# Nanobody design against Giardia ribosomal protein L31e

Target, Giardia ribosomal protein L31e: MGIVYEHTIRLNKAVRGKPSKKAAPIAIRAIRAQVEKLAKVEDVRLDPSVNVFVWSRGIRHVPRRIRLEVRLEGDDEHKFAYVINKDVENFKHLTTEKKGSEDGSE

Starting nanobody, numbered sequentially rather than by an antibody scheme: QVQLQESGGGLVQPGGSLRLSCAASGDIRSIKATGWYRQSPGKQRELVATILSNGRPNHVYSVKGRFTISRENAKNAWYLQMNSLKPEDTGVYYCHALLRGNRNSWGQGTQVTVSS

Modelled complex:
């Protein structure tokens, strides 16, 4: 499988109304859920770059948004989504994109 | 390139302590963040604690108050002090560095077993 998505999640919205002492874990769960829906797989694996970004301001405060690169990987029997933080300077005008087998950022 | 070497794992009784060490070599200036992850059998590798280059430590809720991540910049090393260990802490512990360009470097892993 060579499909790659790019997708932005509003983390501040995902944690709104939830206990602030668990904001970072809640944001991580929201990322997994949105990626499951986007890539239509149950197995979502997060690259450490996602953890570092979401936890960068401690457990109680999350960044407003995260831009993700989501790679569909695995074989026909065991597909999974691998999720990487795509550092962007600015989130303006970014939309959800789907690409073939090209790797995203560097 | 960054190479990581862990040490300090082992078998301990519940309530015991262990201290894991990670030494980094190579292009150490490329390191943006350091951390510890663990993997229990049948589960995905999961975050335990992370520290940014500015020294701010972050711990997941399940270990807060029991584990402490620290970094010794002069030695290019970081540590995980694990106190009040529980059987659910059993797993393979990996040291981790996030590099420039969001590339990962991993240690080989060290087994921690907490058993009565």

All structures and binding outcomes here are predictions from computer models, not measurements.

## Trial 1: A33P

Binder A33, in CDR1, packs against V52 on a target helix. Were the binder to carry A33P, how would it fare relative to the starting design, the current lead?

Likely far worse, with no reliable binding pose. Proline restricts the backbone and lacks an amide hydrogen, which may distort CDR1 where it meets the helix.

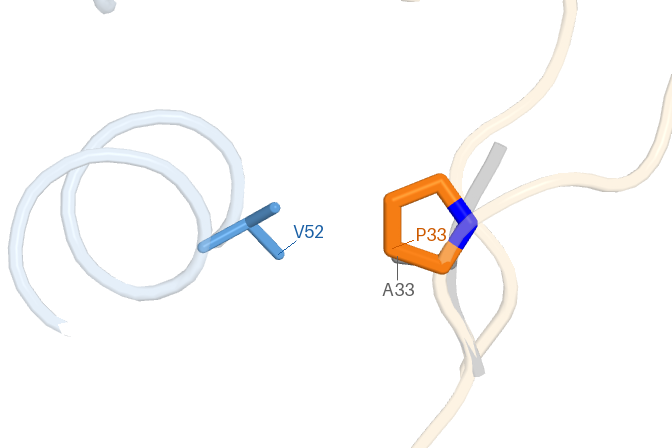
A33P near target V52, overlaid on the earlier pose, with the old side chain gray, the new one orange and target residues blue. These views use one predicted model apiece and draw its polar contacts as dashes; the text goes by what most predictions agree on, which may be fewer bonds.

## Trial 2: L98I

Binder L98, in CDR3, rests against target S49 and V52. Does L98I cost anything in binding?

Yes, the predicted loss is large, and the model cannot place the variant confidently. Isoleucine is as hydrophobic as leucine but branches closer to the backbone, so shape probably matters here.

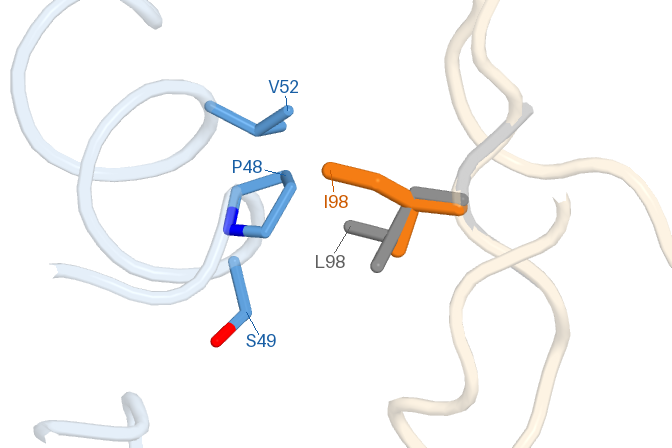
L98I overlaid on the earlier pose, near target P48, S49 and V52.

## Trial 3: R103Y

Binder R103, in CDR3, has no consistent contact with the target. Can R103Y be regarded as beneficial?

No, it is predicted to be inconsequential, and the lead stays. Tyrosine finds no lasting partner either, which suggests that this side chain lies outside the interface.

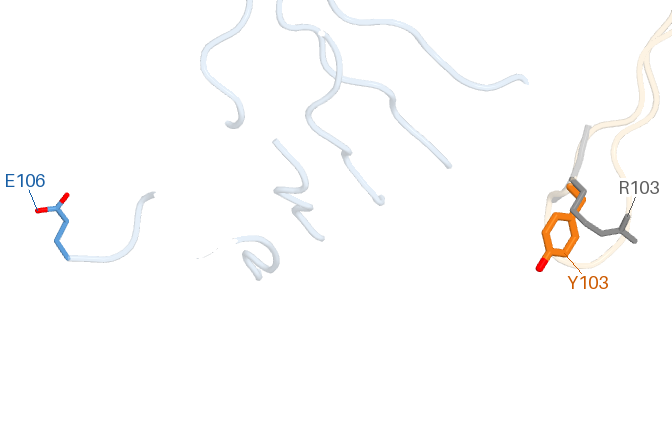
R103Y with target E106.

## Trial 4: L98Y and N104A

In the binder's CDR3, L98 touches target S49 and V52, while N104 hydrogen-bonds to target D47 and lies against P48. Do L98Y and N104A together strengthen binding?

No, predicted binding gets much weaker, and no convincing pose emerges. Tyrosine may crowd the helix, and alanine cannot make the side-chain hydrogen bond. Either change could be responsible.

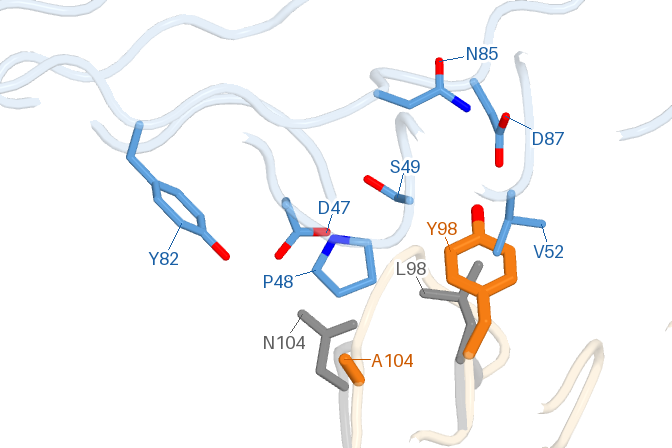
L98Y and N104A overlaid on the earlier pose, near target D47, P48, S49 and V52.

## Trial 5: N58V and N104K

Binder N58, in CDR2, touches target W55 and hydrogen-bonds to its backbone, while binder N104 engages target D47 and P48. Will the target be bound less tightly after N58V and N104K?

Yes, much less tightly by prediction, with no dependable pose. Valine has no polar side-chain group, and lysine may be too long to replace asparagine, although its charge complements D47. The two effects cannot be separated.

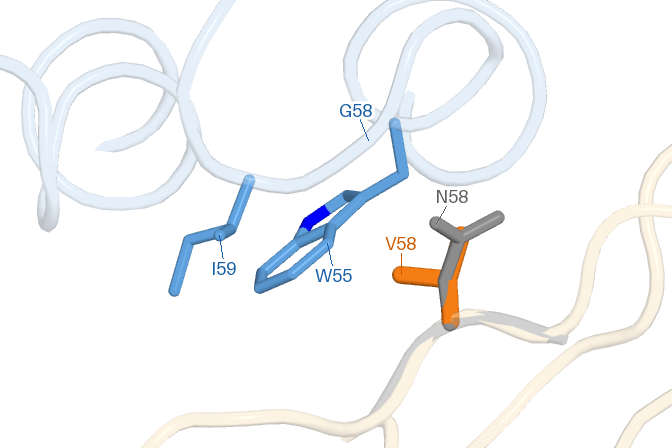
N58V overlaid on the earlier pose, near target W55, G58 and I59.

## Trial 6: T50F

Binder T50, in CDR2, only grazes target V52. Would you expect T50F to loosen the binder's hold?

No, the predicted hold is about the same, so T50F is not kept. Phenylalanine packs against target V52 and W55, but binder framework residue Y37 loses its hydrogen bond to target N51. The gain and loss may cancel.

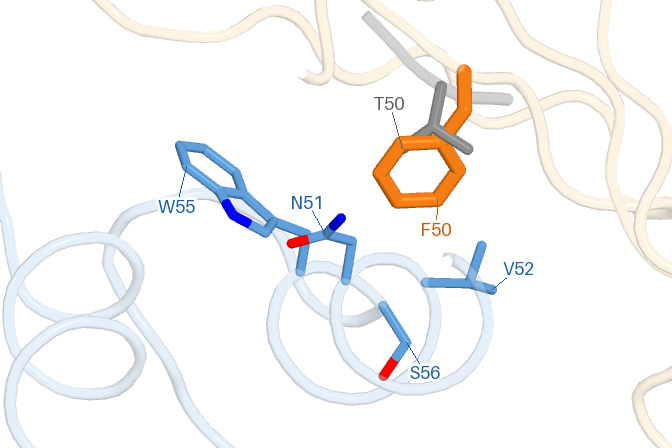
T50F with target N51, V52, W55 and S56.

## Trial 7: R56H and H59F

In the binder's CDR2, R56 brushes target S56 and H59 brushes target W55. With R56H and H59F, how would the binder fare against the current lead?

Likely on par, so the lead stays. Binder H56 has no stable contact, and F59 still only skims target W55. Both positions seem too peripheral to contribute much.

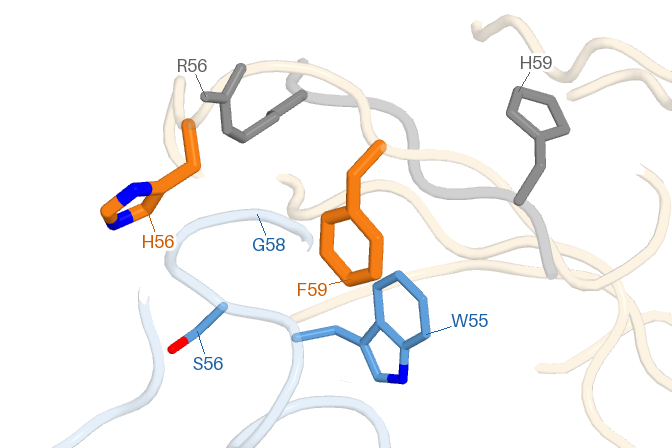
R56H and H59F near target W55, S56 and G58, with the old binder overlaid on the new pose.

## Trial 8: T34I and N58Y

Binder T34, in CDR1, has no regular target contact, whereas N58 touches target W55 and bonds to its backbone. Do T34I and N58Y cost any binding?

Yes, much of the predicted binding is lost, and the pose becomes uncertain. Tyrosine may be too bulky beside W55, or isoleucine may disturb the binder's own packing.

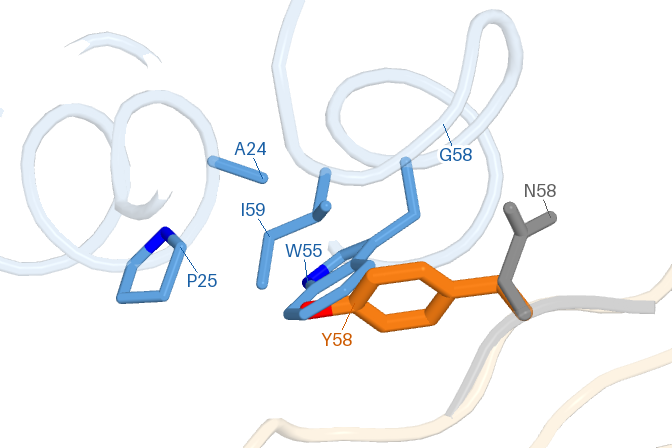
N58Y overlaid on the earlier pose, near target W55, G58 and I59.

## Trial 9: N104Y

Binder N104 hydrogen-bonds to target D47 and packs against P48, at the start of the helix. Can N104Y be regarded as beneficial?

No, it is predicted to be highly detrimental, leaving no trustworthy pose. This lone change suggests that the site needs a compact polar group. Tyrosine can donate a hydrogen bond, but from the far end of a large ring.

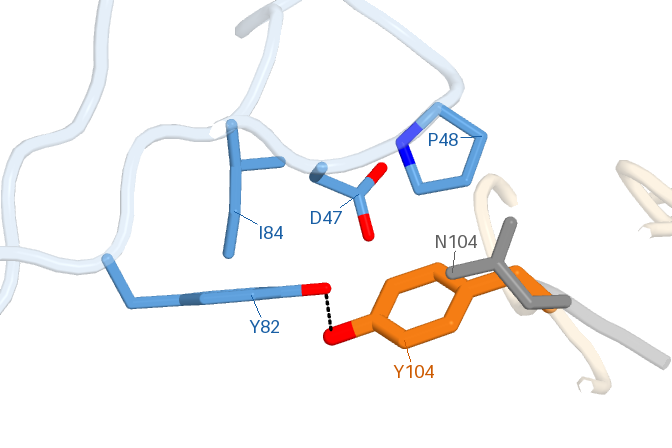
N104Y with target D47, P48, Y82 and I84.

## Trial 10: K32I

Binder K32, in CDR1, forms a salt bridge with D87 in a target loop. Does K32I strengthen binding?

No, computed binding gets far weaker, and the variant has no well-defined pose. Isoleucine cannot pair with a carboxylate, so the salt bridge is probably an important anchor.

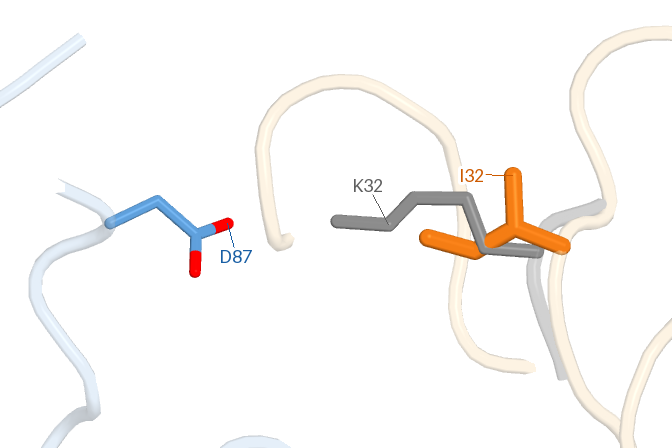
K32I overlaid on the earlier pose, near target D87.

## Trial 11: T50L and L52I

In the binder's CDR2, T50 lightly touches target V52, and L52 rests on target S56. Will the target be bound less tightly after T50L and L52I?

No, it is predicted to be bound more tightly, and this variant becomes the current lead. Binder L50 packs against target N51 and W55, while I52 reaches target V52, W55 and S56. These aliphatic side chains plausibly cover the helix's hydrophobic face better, though neither can be credited alone.

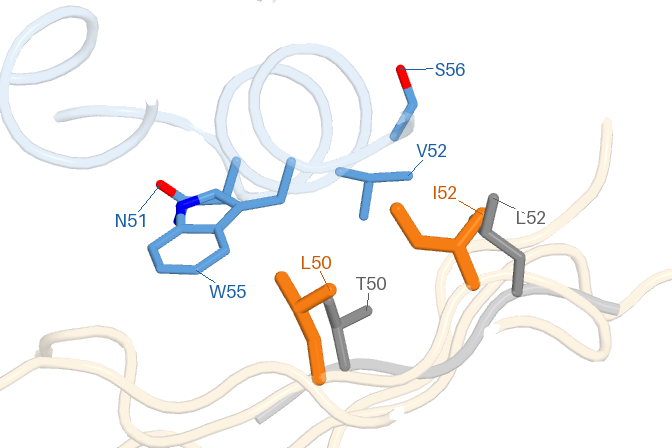
T50L and L52I with target N51, V52, W55 and S56.

## Trial 12: I52V

Binder I52 now lies against target V52, W55 and S56. Would you expect I52V to loosen the hold?

No, it tightens the predicted hold, and the current lead now carries L50 and V52. The binder's valine keeps contact with target V52 and S56 but no longer packs on W55. The contacts alone do not explain the gain; perhaps a smaller side chain fits more easily alongside binder L50.

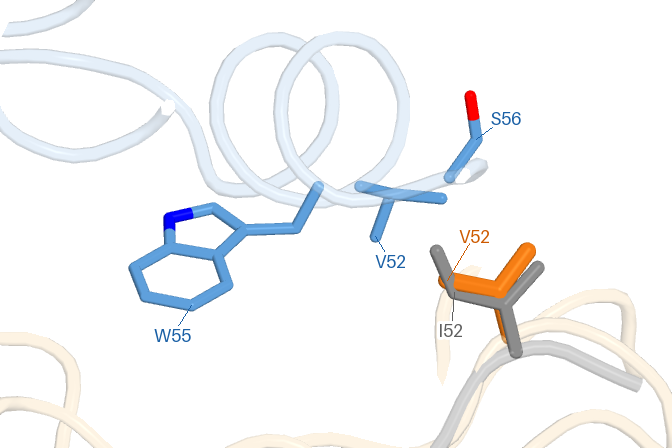
I52V with target V52, W55 and S56.

## Trial 13: V52L and N104M

Binder V52 touches target V52 and S56, and binder N104 engages target D47 and P48. Were the binder to carry V52L and N104M, how would it fare against the current lead?

Likely far worse, without a credible pose. Methionine cannot reproduce the hydrogen bond to D47. That is the likelier cause, since the starting design tolerates leucine at 52, but restoring leucine may also contribute.

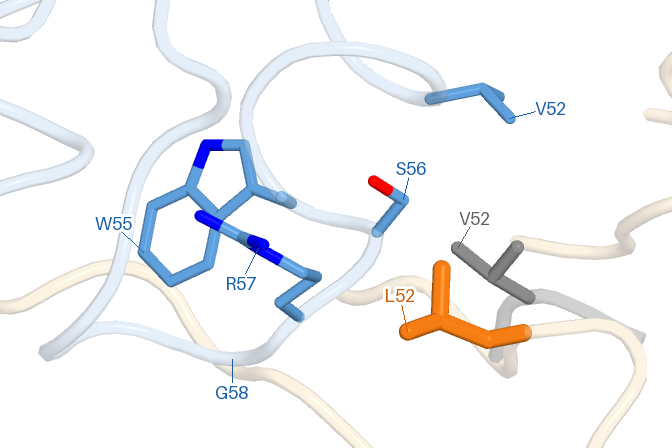
Binder V52L overlaid on the earlier pose, near target V52, W55 and S56.

## Trial 14: N58W

In the current lead, binder N58 packs against target W55 without the earlier hydrogen bond. Does N58W cost anything in binding?

Yes, the predicted loss is large. Tryptophan touches target W55, R57 and G58, so the contacts do not account for the result. As the tyrosine variant also hints, a large ring may fit poorly here.

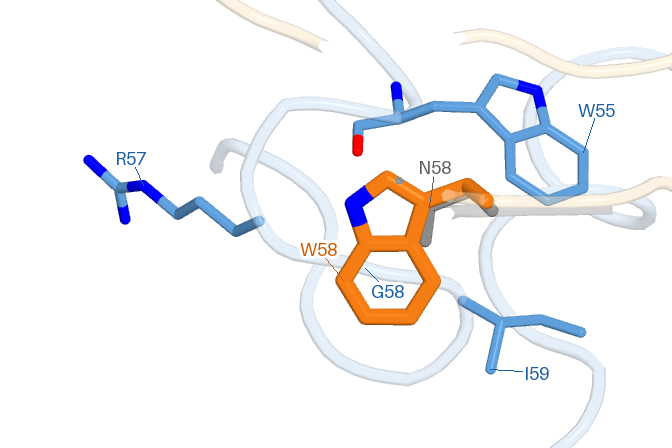
N58W with target W55, R57, G58 and I59.

## Trial 15: N102D and N104E

Binder N102, in CDR3, touches target S49 and hydrogen-bonds to target D87 and the N85 backbone, while binder N104 engages target D47 and P48. Can N102D and N104E be regarded as beneficial?

No, the pair is predicted to be severely detrimental, and the model settles on no clear pose. Each change puts a negative charge near a target aspartate and removes a hydrogen-bond donor, so either could disrupt the interface.

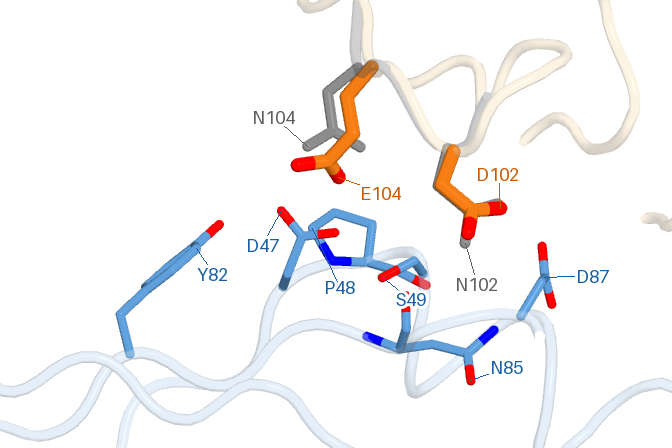
N102D and N104E overlaid on the earlier pose, near target D47, S49, N85 and D87.

## Trial 16: K32D and V52L

Binder K32 pairs with target D87, and binder V52 sits against target V52 and S56. Do K32D and V52L strengthen binding?

No, modelled binding gets far weaker, with no reliable pose. Aspartate would turn attraction to D87 into repulsion. That fits the K32I result, although V52L may share responsibility.

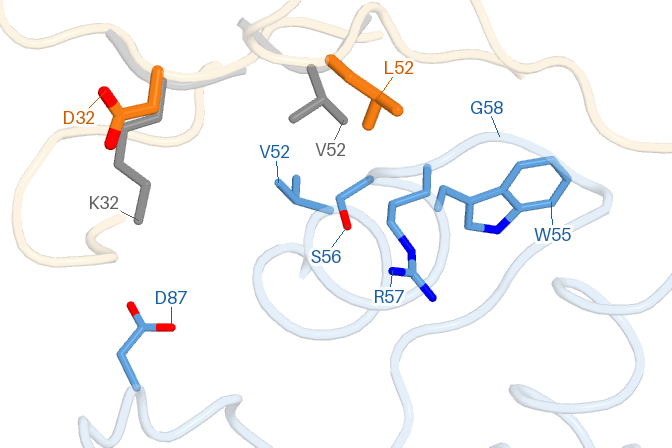
Binder K32D and V52L overlaid on the earlier pose, near target D87, V52 and S56.

## Trial 17: N104E

Binder N104 hydrogen-bonds to target D47 beside P48. Will the target be bound less tightly after N104E alone?

Yes, far less tightly in the prediction, and the pose is unresolved. N104E therefore does harm even without N102D. Glutamate is longer than asparagine, lacks its donor group and probably repels D47.

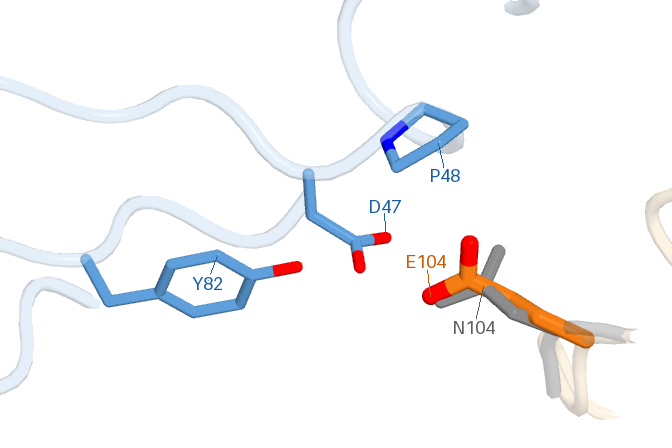
N104E with target D47, P48 and Y82.

## Trial 18: N102I and N104R

Binder N102 engages target S49, N85 and D87, and binder N104 engages target D47 and P48. Would you expect N102I and N104R to loosen the hold?

Yes, the predicted hold loosens greatly, and no convincing pose remains. Isoleucine cannot make N102's hydrogen bonds, and arginine, like lysine, may be too long at 104 despite its complementary charge. Neither change is isolated here.

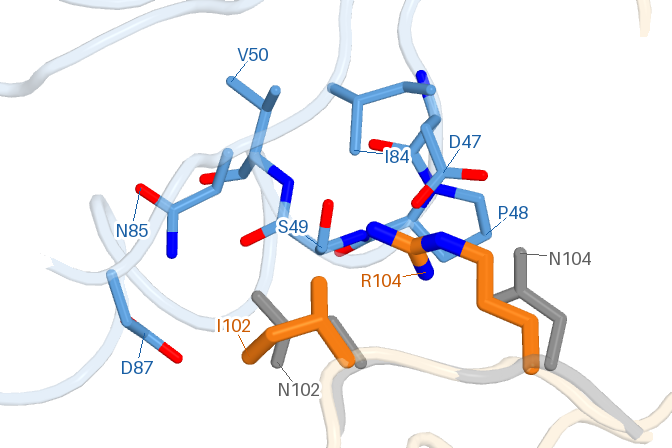
N102I and N104R overlaid on the earlier pose, near target D47, P48, N85 and D87.

## The final design

The best design comes from trial 12 and differs from the start by T50L and L52V. It is predicted to bind far better than the starting nanobody, with a confidently modelled interface.

Final sequence: QVQLQESGGGLVQPGGSLRLSCAASGDIRSIKATGWYRQSPGKQRELVALIVSNGRPNHVYSVKGRFTISRENAKNAWYLQMNSLKPEDTGVYYCHALLRGNRNSWGQGTQVTVSS

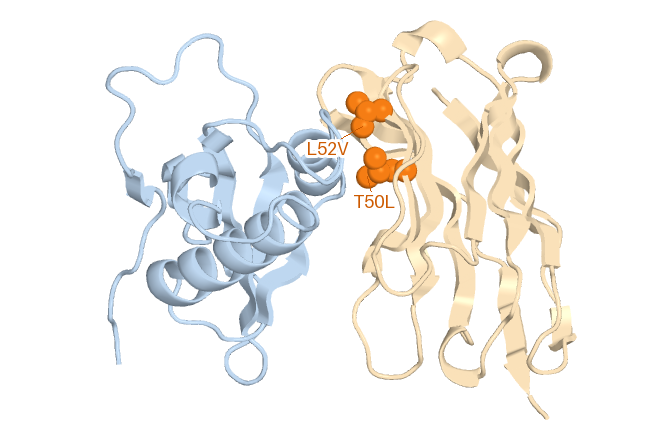
The final complex, with the target pale blue, the binder pale orange and side chains that differ from the start as orange spheres.

## What does this target want from a binder?

The predictions favor close-fitting, mostly hydrophobic cover for the target helix from P48 to S56. Binder L50 meets target N51 and W55, and a small valine at binder 52 meets target V52 and S56. Binder A33 and L98 also rest on the helix and are best retained. Binder Y37, L47, H96 and W106 complete this surface, while Q44 bonds to target D43 and Y61 touches target K22, though none of these is varied.

Around the helix, the predictions favor precise polar partners: lysine at binder 32 for target D87, and asparagine at 104 for target D47. Every variant replacing N104 fares far worse. Binder N102, bonded to target N85 and D87, also looks worth keeping, although it is only changed together with N104.

The models argue against proline at binder 33, isoleucine at 98, large rings at 58 or 104, and negative charges facing the target's aspartates. The changes tried at binder 56, 59 and 103 make little difference, and added contacts do not necessarily mean stronger predicted binding.